The target is a DUF2283 domain-containing protein from Chloroflexota.

Target sequence: MAFDAGQGHREEFGRERLQVKIYWQEIRRGQRLVMDADDHEEEIGGVRLNKGVYDAFAKTFGYDPGRAVKGIATLEQAKEFVESLRPWELFEGTQDLTVEEEVRSEPT

Starting nanobody, numbered sequentially along the chain: QLQLVESGGGLVQAGGSMRLSCAASGTSDLGAMGWHRQAPGKQRELVAKILARLTAYDDSVKGRFTISRDNTKNTVYLQMNSLKVEDTAVYYCAARISGGTIEEYWGQGTQVTVSS

Predicted starting complex, target first:
């Protein structure tokens, strides 16, 4: 009888550690970039479809005109723009975080 | 309805300290909370934000201001040390309800005046 290789999992995951996820989420006419820390959500950027092109933004402290761009040709390029700004780094200690590959569905 | 009530503002001499408090009522599922300020003739700007145990600060206040949160009281604090005249502003508490809707709720503001 074969045993599952991962059956000896550790239960320490998530106990005292901060759990942070960064993911894109579908919304009406676009996607939002969400940072979720221990089930507390924060939108840190987004992409909106507007007249056949995409407007992209990342949230920042203060005004920064380079953190919003209108008229990007594709969704993929718009998301790359937002991710390139690494808006989660607004919060200290987050430089090693990565964005999940799978886009999450619109919340119900 | 979520309501935010700030307290702790007032007049303080430059170099002094002040602690602002913001109590949230009406709902228990808060996401990010934070402090913004607006000086006369300027746009409202983010000062500090807290998301769970993660914190963020505007560069102008790093090392001088500390944000903290007491989840048992739904209260966020801003400890302001080494105050400067340029910190003079109305300080607003802001919070978001955790979950699908990205609505930001604001308090009425509390005046902080730093005299030289």
């Amino acid at each position: 009888m074969a045993f599952d290789a991962g059956q000896g999992h550790r239960e320490e995951f998530g106990r005292e550690r901060l759990q942070v996820k960064i993911y894109w989420q579908e919304i009406r006419r676009g996607q939002r970039l969400v940072m979720d820390a221990d089930d507390h959500e924060e939108e840190i950027g987004g992409v909106r479809l507007n007249k056949g092109v995409y407007d992209a933004f990342a949230k920042t402290f203060g005004y920064d005109p380079g953190r919003a761009v209108k008229g990007i040709a594709t969704l993929e390029q718009a998301k790359e723009f937002v991710e390139s700004l690494r808006p989660w780094e607004l919060f200290e200690g987050t430089q090693d975080l990565t964005v999940e590959e799978e886009v999450r569905s619109e919340p119900t | 309805q979520l309501q935010l009530v700030e307290s702790g503002g007032g007049l303080v001499q430059a170099g002094g300290s002040m602690r602002l408090s913001c109590a949230a009522s009406g709902t228990s599922d808060l996401g990010a909370m934070g402090w913004h300020r607006q000086a006369p003739g300027k746009q409202r700007e983010l000062v500090a934000k807290i998301l769970a145990r993660l914190t963020a600060y505007d560069d102008s206040v790093k090392g001088r201001f500390t944000i903290s949160r007491d989840n048992t009281k739904n209260t966020v604090y801003l400890q302001m040390n080494s105050l400067k005249v340029e910190d003079t502003a109305v300080y607003y508490c802001a919070a978001r309800i955790s979950g699908g809707t990205i609505e930001e709720y604001w308090g009425q503001g509390t005046q902080v005046t730093v005299s030289s």

All structures and binding outcomes here are computational predictions, and none has been measured.

The first variant changes the binder's leucine 30 to tyrosine, leucine 51 to serine, arginine 53 to leucine and glycine 100 to glutamine. In CDR2, Leu51 nestles among target residues including Met35, Ala37 and Phe91, and Arg53 forms a salt bridge with target Asp38; the other two only graze the surface. Binding probably deteriorates sharply, so the starting design remains the parent. The variant cannot be placed reliably. Losing hydrophobic packing and a charge pair could explain this, though no substitution is isolated.

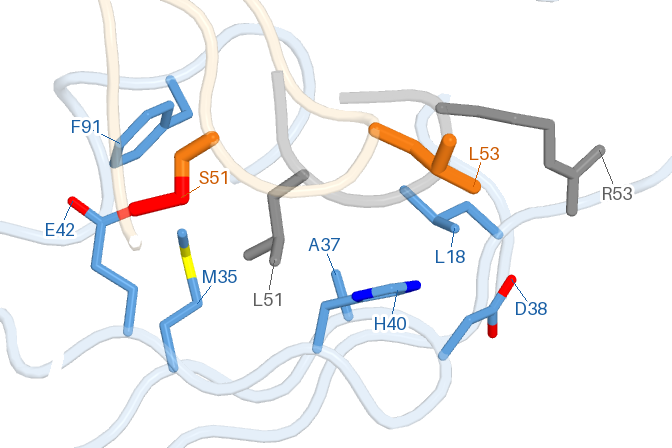
Leucine 51 to serine and arginine 53 to leucine, old side chains gray and new orange, with target residues including Met35, Asp38 and Phe91 in blue. These views use one predicted model apiece and draw its polar contacts as dashes; the discussion ignores those that don't recur across predictions.

In CDR1, alanine 32 to serine alters a residue resting against target Glu42. With this substitution, binding would probably be improved. Ser32 hydrogen-bonds to Glu42 through both side chain and backbone, and a small hydroxyl plausibly suits the carboxylate better than a methyl does. This variant becomes the parent.

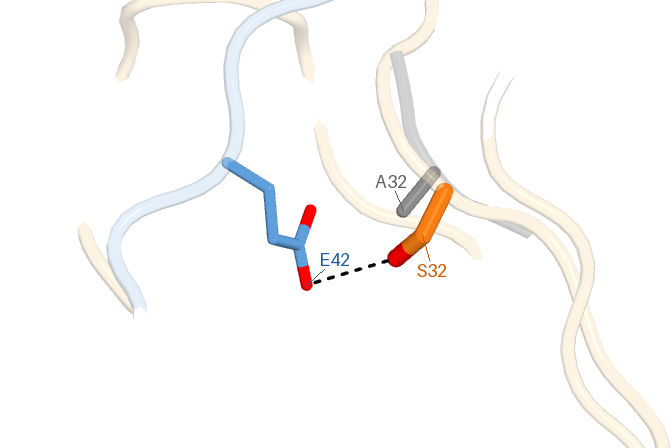
Alanine 32 to serine, beside target Glu42.

Next come leucine 51 to phenylalanine, alanine 52 to serine, threonine 55 to alanine and arginine 96 to serine. Leu51 and Ala52 both meet target Ala37, Thr55 pairs backbones with target Glu92, and Arg96 forms a salt bridge with target Glu42. In short, binding is likely worse. The first three positions keep their contacts, but Ser96 offers Glu42 only a hydrogen bond, and binder Lys49 also loses its salt bridge there. Leaving that acid without either positive partner may be the cost.

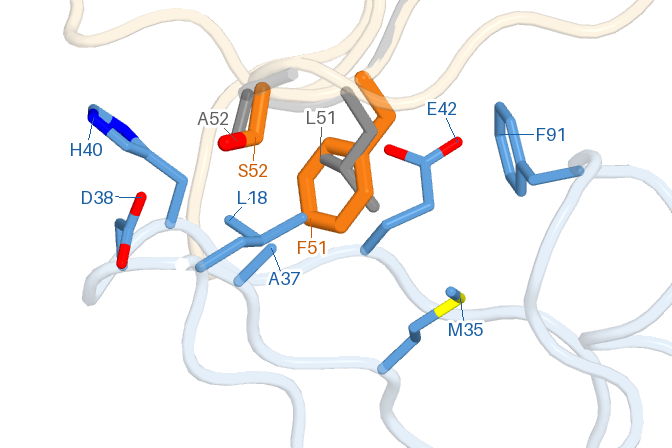
Leucine 51 to phenylalanine and alanine 52 to serine, near target Met35, Ala37, His40 and Phe91.

Serine 32 to lysine replaces the hydroxyl bonded to target Glu42. This binder should bind far less avidly than the parent. Lys32 does form a salt bridge with Glu42, but binder Lys49 loses its own. The long side chain seems to compete with an existing partner while giving up serine's hydrogen bonds.

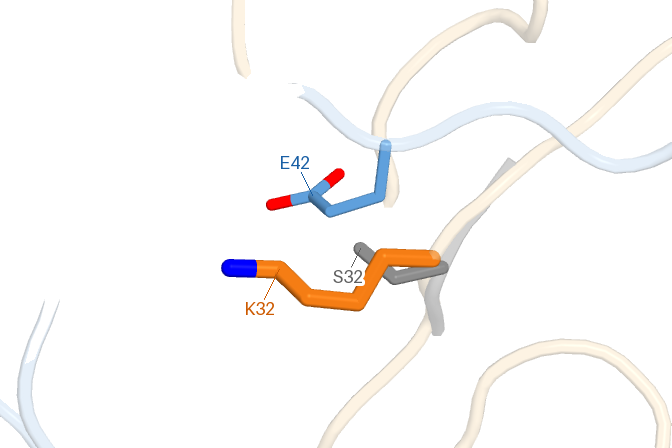
Serine 32 to lysine at target Glu42, with the parent laid onto the new pose.

Another variant combines alanine 52 to leucine, tyrosine 57 to tryptophan and serine 98 to phenylalanine. Ala52 sits against target Ala37, Tyr57 skims target Phe61 and Glu92, and Ser98 hydrogen-bonds to the backbone of target Glu41. The combination is predicted to weaken binding greatly. No dependable complex emerges; all three side chains grow, so crowding is a reasonable guess.

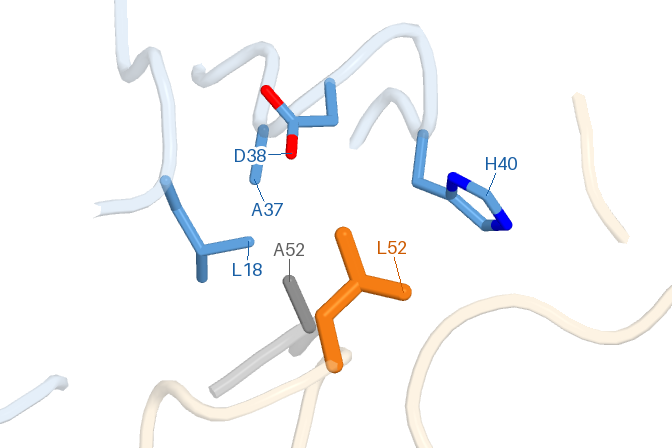
Alanine 52 to leucine, near target Leu18, Ala37, Asp38 and His40.

Leucine 30 to serine, serine 32 to histidine, aspartate 58 to asparagine and serine 98 to histidine come together. Leu30 brushes target His40, Asp58 leans on target Phe61, and the serines bond to target Glu42 and Glu41, respectively. Binding probably deteriorates. Asn58 and His98 keep their partners, while Ser30 has none. His32 retains the side-chain bond to Glu42 but loses the backbone one, and binder Leu51 leaves target Met35, suggesting a poorer fit.

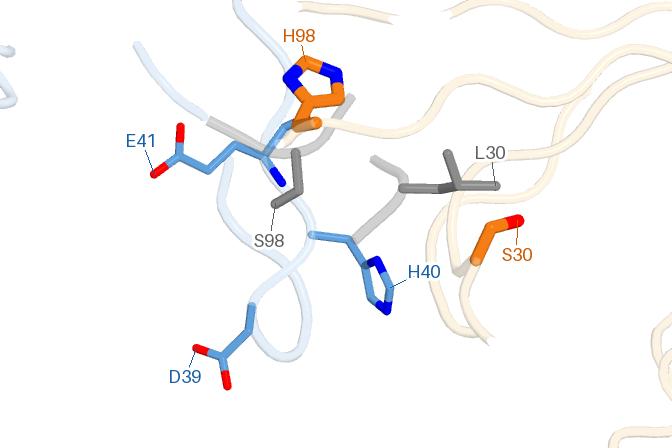
Serine 98 to histidine and leucine 30 to serine, with target Asp39, His40 and Glu41.

Serine 32 to aspartate again changes the hydrogen-bond partner of target Glu42. Binding would probably be severely compromised. The model finds no convincing arrangement, but repulsion between neighbouring carboxylates is the natural inference. Among the residues tried here, small and uncharged ones fare best.

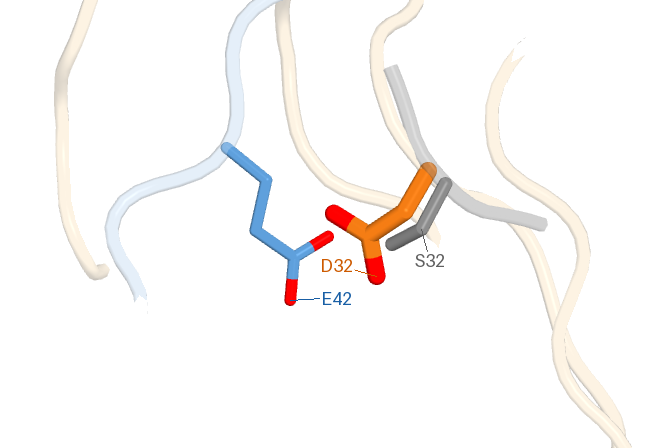
Serine 32 to aspartate, beside target Glu42.

Threonine 55 to asparagine changes a CDR2 residue whose backbone bonds to that of target Glu92. The likely result is little change in binding. Asn55 makes the same bond, presumably because a main-chain interaction asks little of the side chain. The parent keeps threonine.

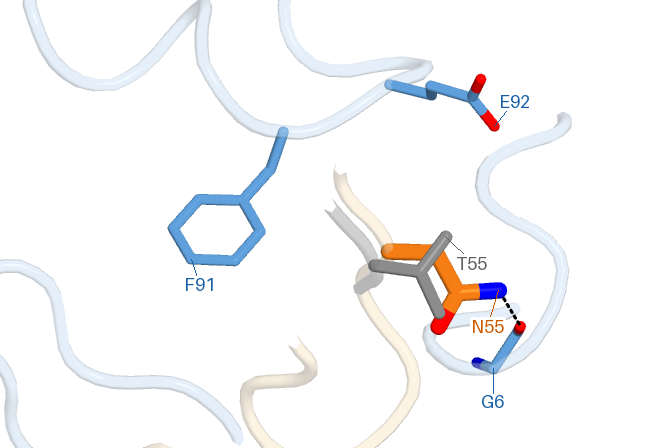
Threonine 55 to asparagine, with target Gly6, Phe91 and Glu92.

Alanine 52 to serine and threonine 55 to alanine now accompany alanine 56 to glutamate and glycine 100 to tryptophan. Ala52 and Thr55 meet target Ala37 and Glu92, respectively, Ala56 lies against target Leu90 and Phe91, and Gly100 just reaches target Arg32. This binder should bind much less avidly than the parent. Its placement is too uncertain to read contacts, though either a charge against hydrophobic residues or bulk at position 100 could be responsible.

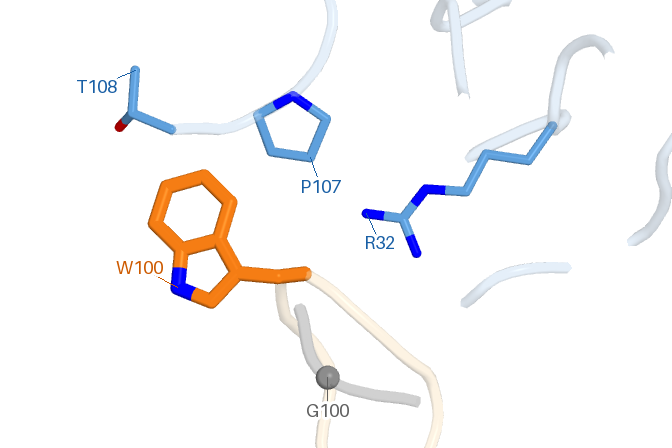
Glycine 100 to tryptophan near target Arg32, Pro107 and Thr108, with the variant laid onto the parent's pose.

Glycine 100 to tryptophan then appears alone, at CDR3's glancing contact with target Arg32. It is predicted to weaken binding greatly. Trp100 finds no stable partner, and binder Ser98 loses its bond to target Glu41. The loop may need glycine's small size or backbone freedom, and this substitution could suffice to explain the preceding result.

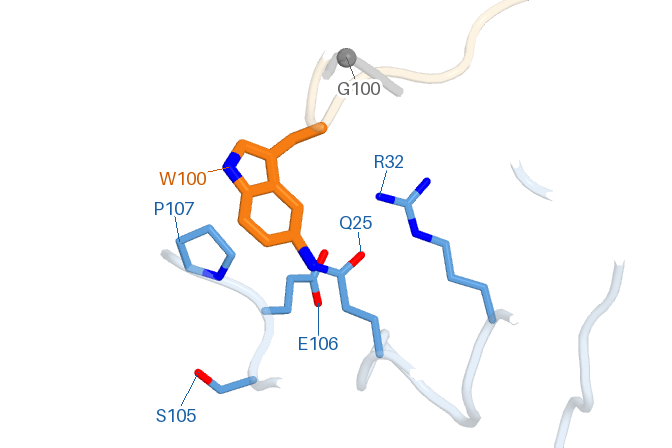
Glycine 100 to tryptophan near target Gln25, Arg32 and Pro107, with the parent laid onto the new pose.

The next variant carries serine 32 to histidine, arginine 53 to tyrosine, arginine 96 to tyrosine and glycine 99 to arginine. Ser32 and Arg96 engage target Glu42, Arg53 engages target Arg17, Leu18 and Asp38, and Gly99 skirts target Arg32 and Glu41. Binding probably deteriorates. The binder shifts, Tyr53 retains only Leu18, and neither Tyr96 nor Arg99 settles on the target. The lost salt bridges may contribute.

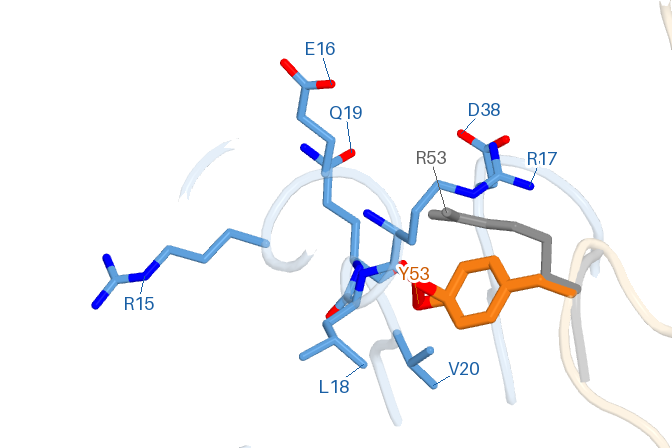
Arginine 53 to tyrosine, with target residues including Arg17, Leu18 and Asp38.

In CDR3, isoleucine 102 to phenylalanine replaces a side chain lying against target Glu43. Binding would probably be improved. The ring keeps that contact and spreads across target Arg32, Val34, Glu41 and Glu42. Its broad face plausibly covers the valine and the aliphatic stems of the charged residues more fully. Phe102 joins Ser32 in the parent.

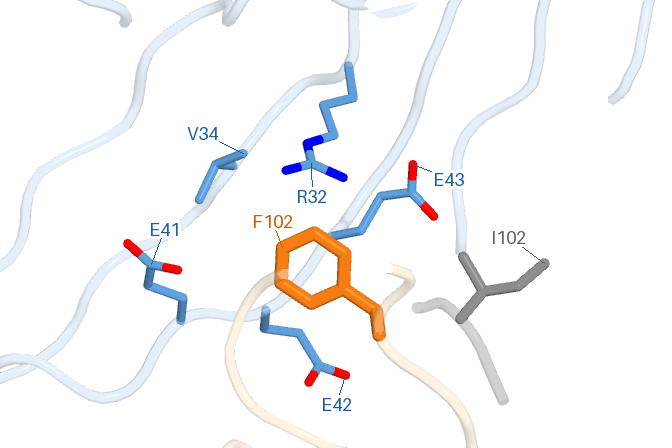
Isoleucine 102 to phenylalanine, among target Arg32, Val34, Glu41, Glu42 and Glu43.

Glycine 31 to alanine, alanine 56 to glycine and arginine 96 to asparagine follow. Gly31 hardly reaches target His40, Ala56 contacts target Phe61, Leu90 and Phe91, and Arg96 pairs with target Glu42 while lying near the like charge of target Lys59. The verdict is likely better binding, and all three are carried forward. Ala31 now meets His40 and Glu42, Asn96 rests against Glu42, and Gly56 gives up most of its packing. Added contact at 31 and less repulsion at 96 may outweigh the losses, although binder Lys49 now approaches Lys59 and the effects cannot be separated.

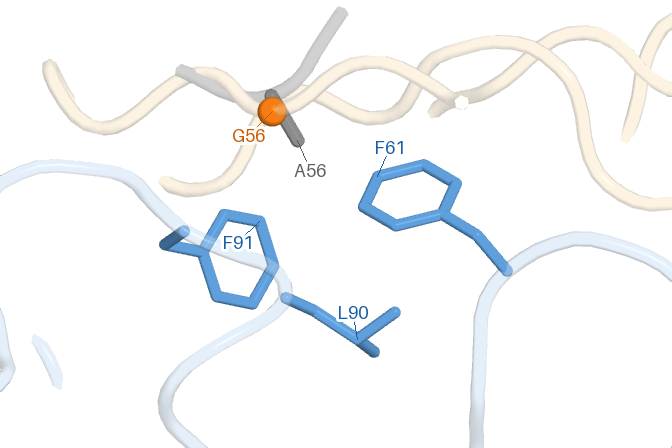
Alanine 56 to glycine, opposite target Phe61, Leu90 and Phe91.

Leucine 30 to isoleucine alters the marginal CDR1 contact with target His40. This binder should bind about as avidly as the parent. Ile30 is equally peripheral, which may explain the tolerance, although some nearby contacts with target Glu41 and Glu42 drop away. Leu30 stays.

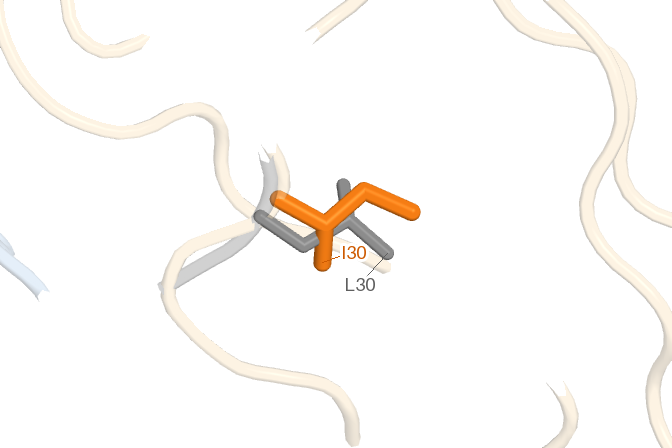
Leucine 30 to isoleucine, with no target residue close enough to be drawn.

Leucine 51 to tyrosine changes the side chain seated among target Met35, Ala37, His40 and Phe91. It is predicted to weaken binding. Tyr51 keeps that packing and adds hydrogen bonds to the target backbone, but binder Ala31, Ala52 and Phe102 lose contact with target His40, Ala37 and Val34, respectively. The larger ring may unseat other parts of the interface, consistent with the earlier variant containing Phe51.

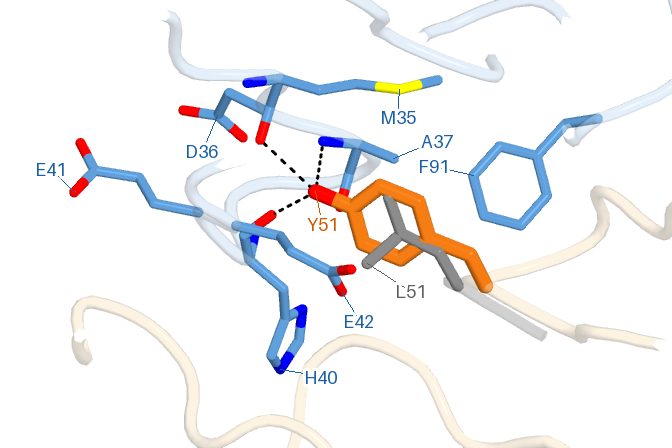
Leucine 51 to tyrosine, among target residues including Met35, Ala37, His40 and Phe91.

Leucine 30 to isoleucine returns with serine 98 to lysine and threonine 101 to glycine. Ser98 bonds to the backbone of target Glu41, while Leu30 and Thr101 lightly touch target His40 and Arg32, respectively. In brief, binding is likely unchanged, and the parent stands. Lys98 lies along target Asp39 and His40, perhaps offsetting the lost serine bond and reduced contact with target Glu42.

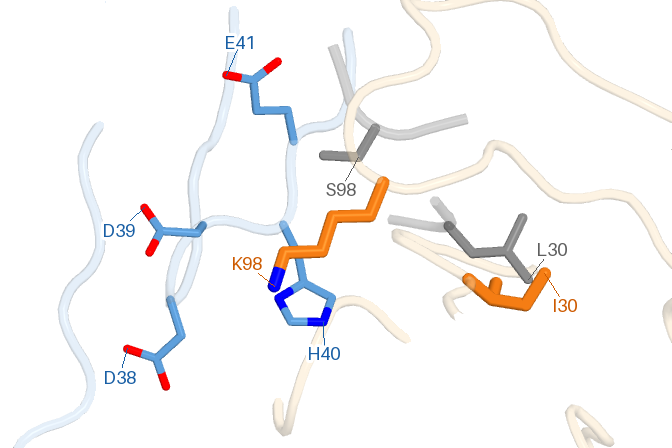
Serine 98 to lysine and leucine 30 to isoleucine, near target Asp38, Asp39, His40 and Glu41.

Serine 98 to lysine and threonine 101 to glycine are then combined with glutamate 103 to phenylalanine and glutamate 104 to proline. Ser98 and Thr101 start as before, Glu103 has no consistent partner, and Glu104 only grazes target Lys59. Binding probably improves, and all four are kept. Lys98 hydrogen-bonds to the backbone of target Asp39, and Phe103 rests on target Pro65, which Pro104 brushes. Since the first two substitutions brought no gain in the preceding variant, the new aromatic contact or a stiffer loop may be responsible, but neither is tested alone.

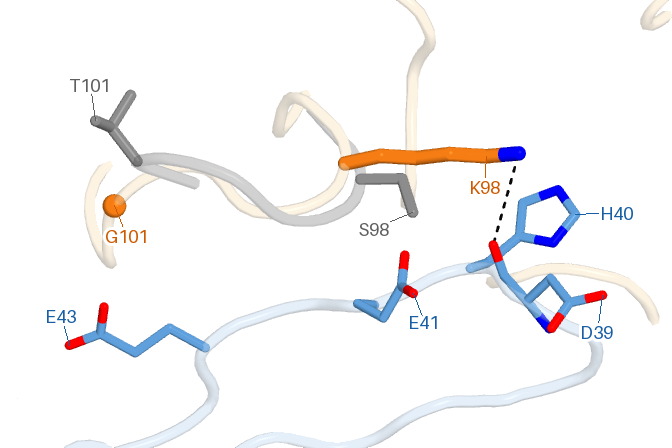
Serine 98 to lysine and threonine 101 to glycine, near target Asp39, His40, Glu41 and Glu43.

This variant is the best overall, with a confidently modelled interface and far better predicted binding than the starting nanobody.

Final sequence: QLQLVESGGGLVQAGGSMRLSCAASGTSDLASMGWHRQAPGKQRELVAKILARLTGYDDSVKGRFTISRDNTKNTVYLQMNSLKVEDTAVYYCAANIKGGGFFPYWGQGTQVTVSS

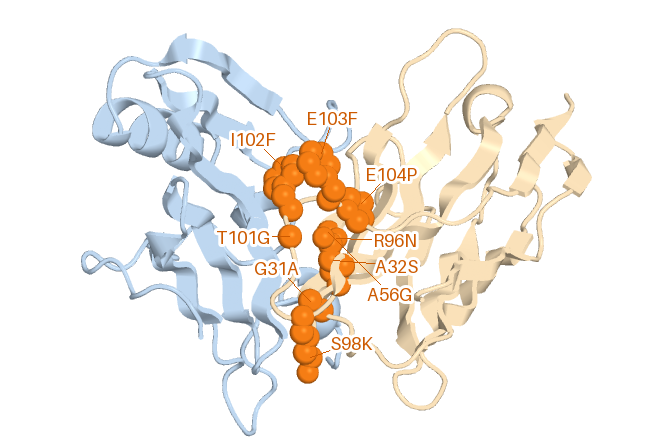
The whole final complex, target pale blue and binder pale orange, with side chains that differ from the start as orange spheres.

The predictions favor a binder that meets target Glu42 with a small hydrogen-bonding residue, Ser32, and a positive partner, Lys49. In CDR2, they favor aliphatic Leu51 against target Met35, Ala37 and Phe91, a small residue at 52, and Arg53 paired with target Asp38. Binder Leu54 and Leu46, never varied, add hydrophobic contact with target Leu18 and Phe61, respectively, while framework His36 and Arg44 engage target Asp64.

In CDR3, the favored pattern is glycine at 99 and 100, bonding through the backbone to the target, with aromatic residues further along. Phe102 ends up against target Glu43 to Gly45, Phe57 to Lys59, and Pro65, which Phe103 also meets. Binder Ala31, Gly56, Asn96, Lys98, Gly101, Phe103 and Pro104 are supported only as parts of combinations, and positions 30 and 55 tolerate conservative changes.

The predictions argue against charge or bulk at binder position 32, tyrosine at 51 and tryptophan at 100, and they suggest that a new salt bridge or hydrogen bond is worth little here if it displaces the contacts around it.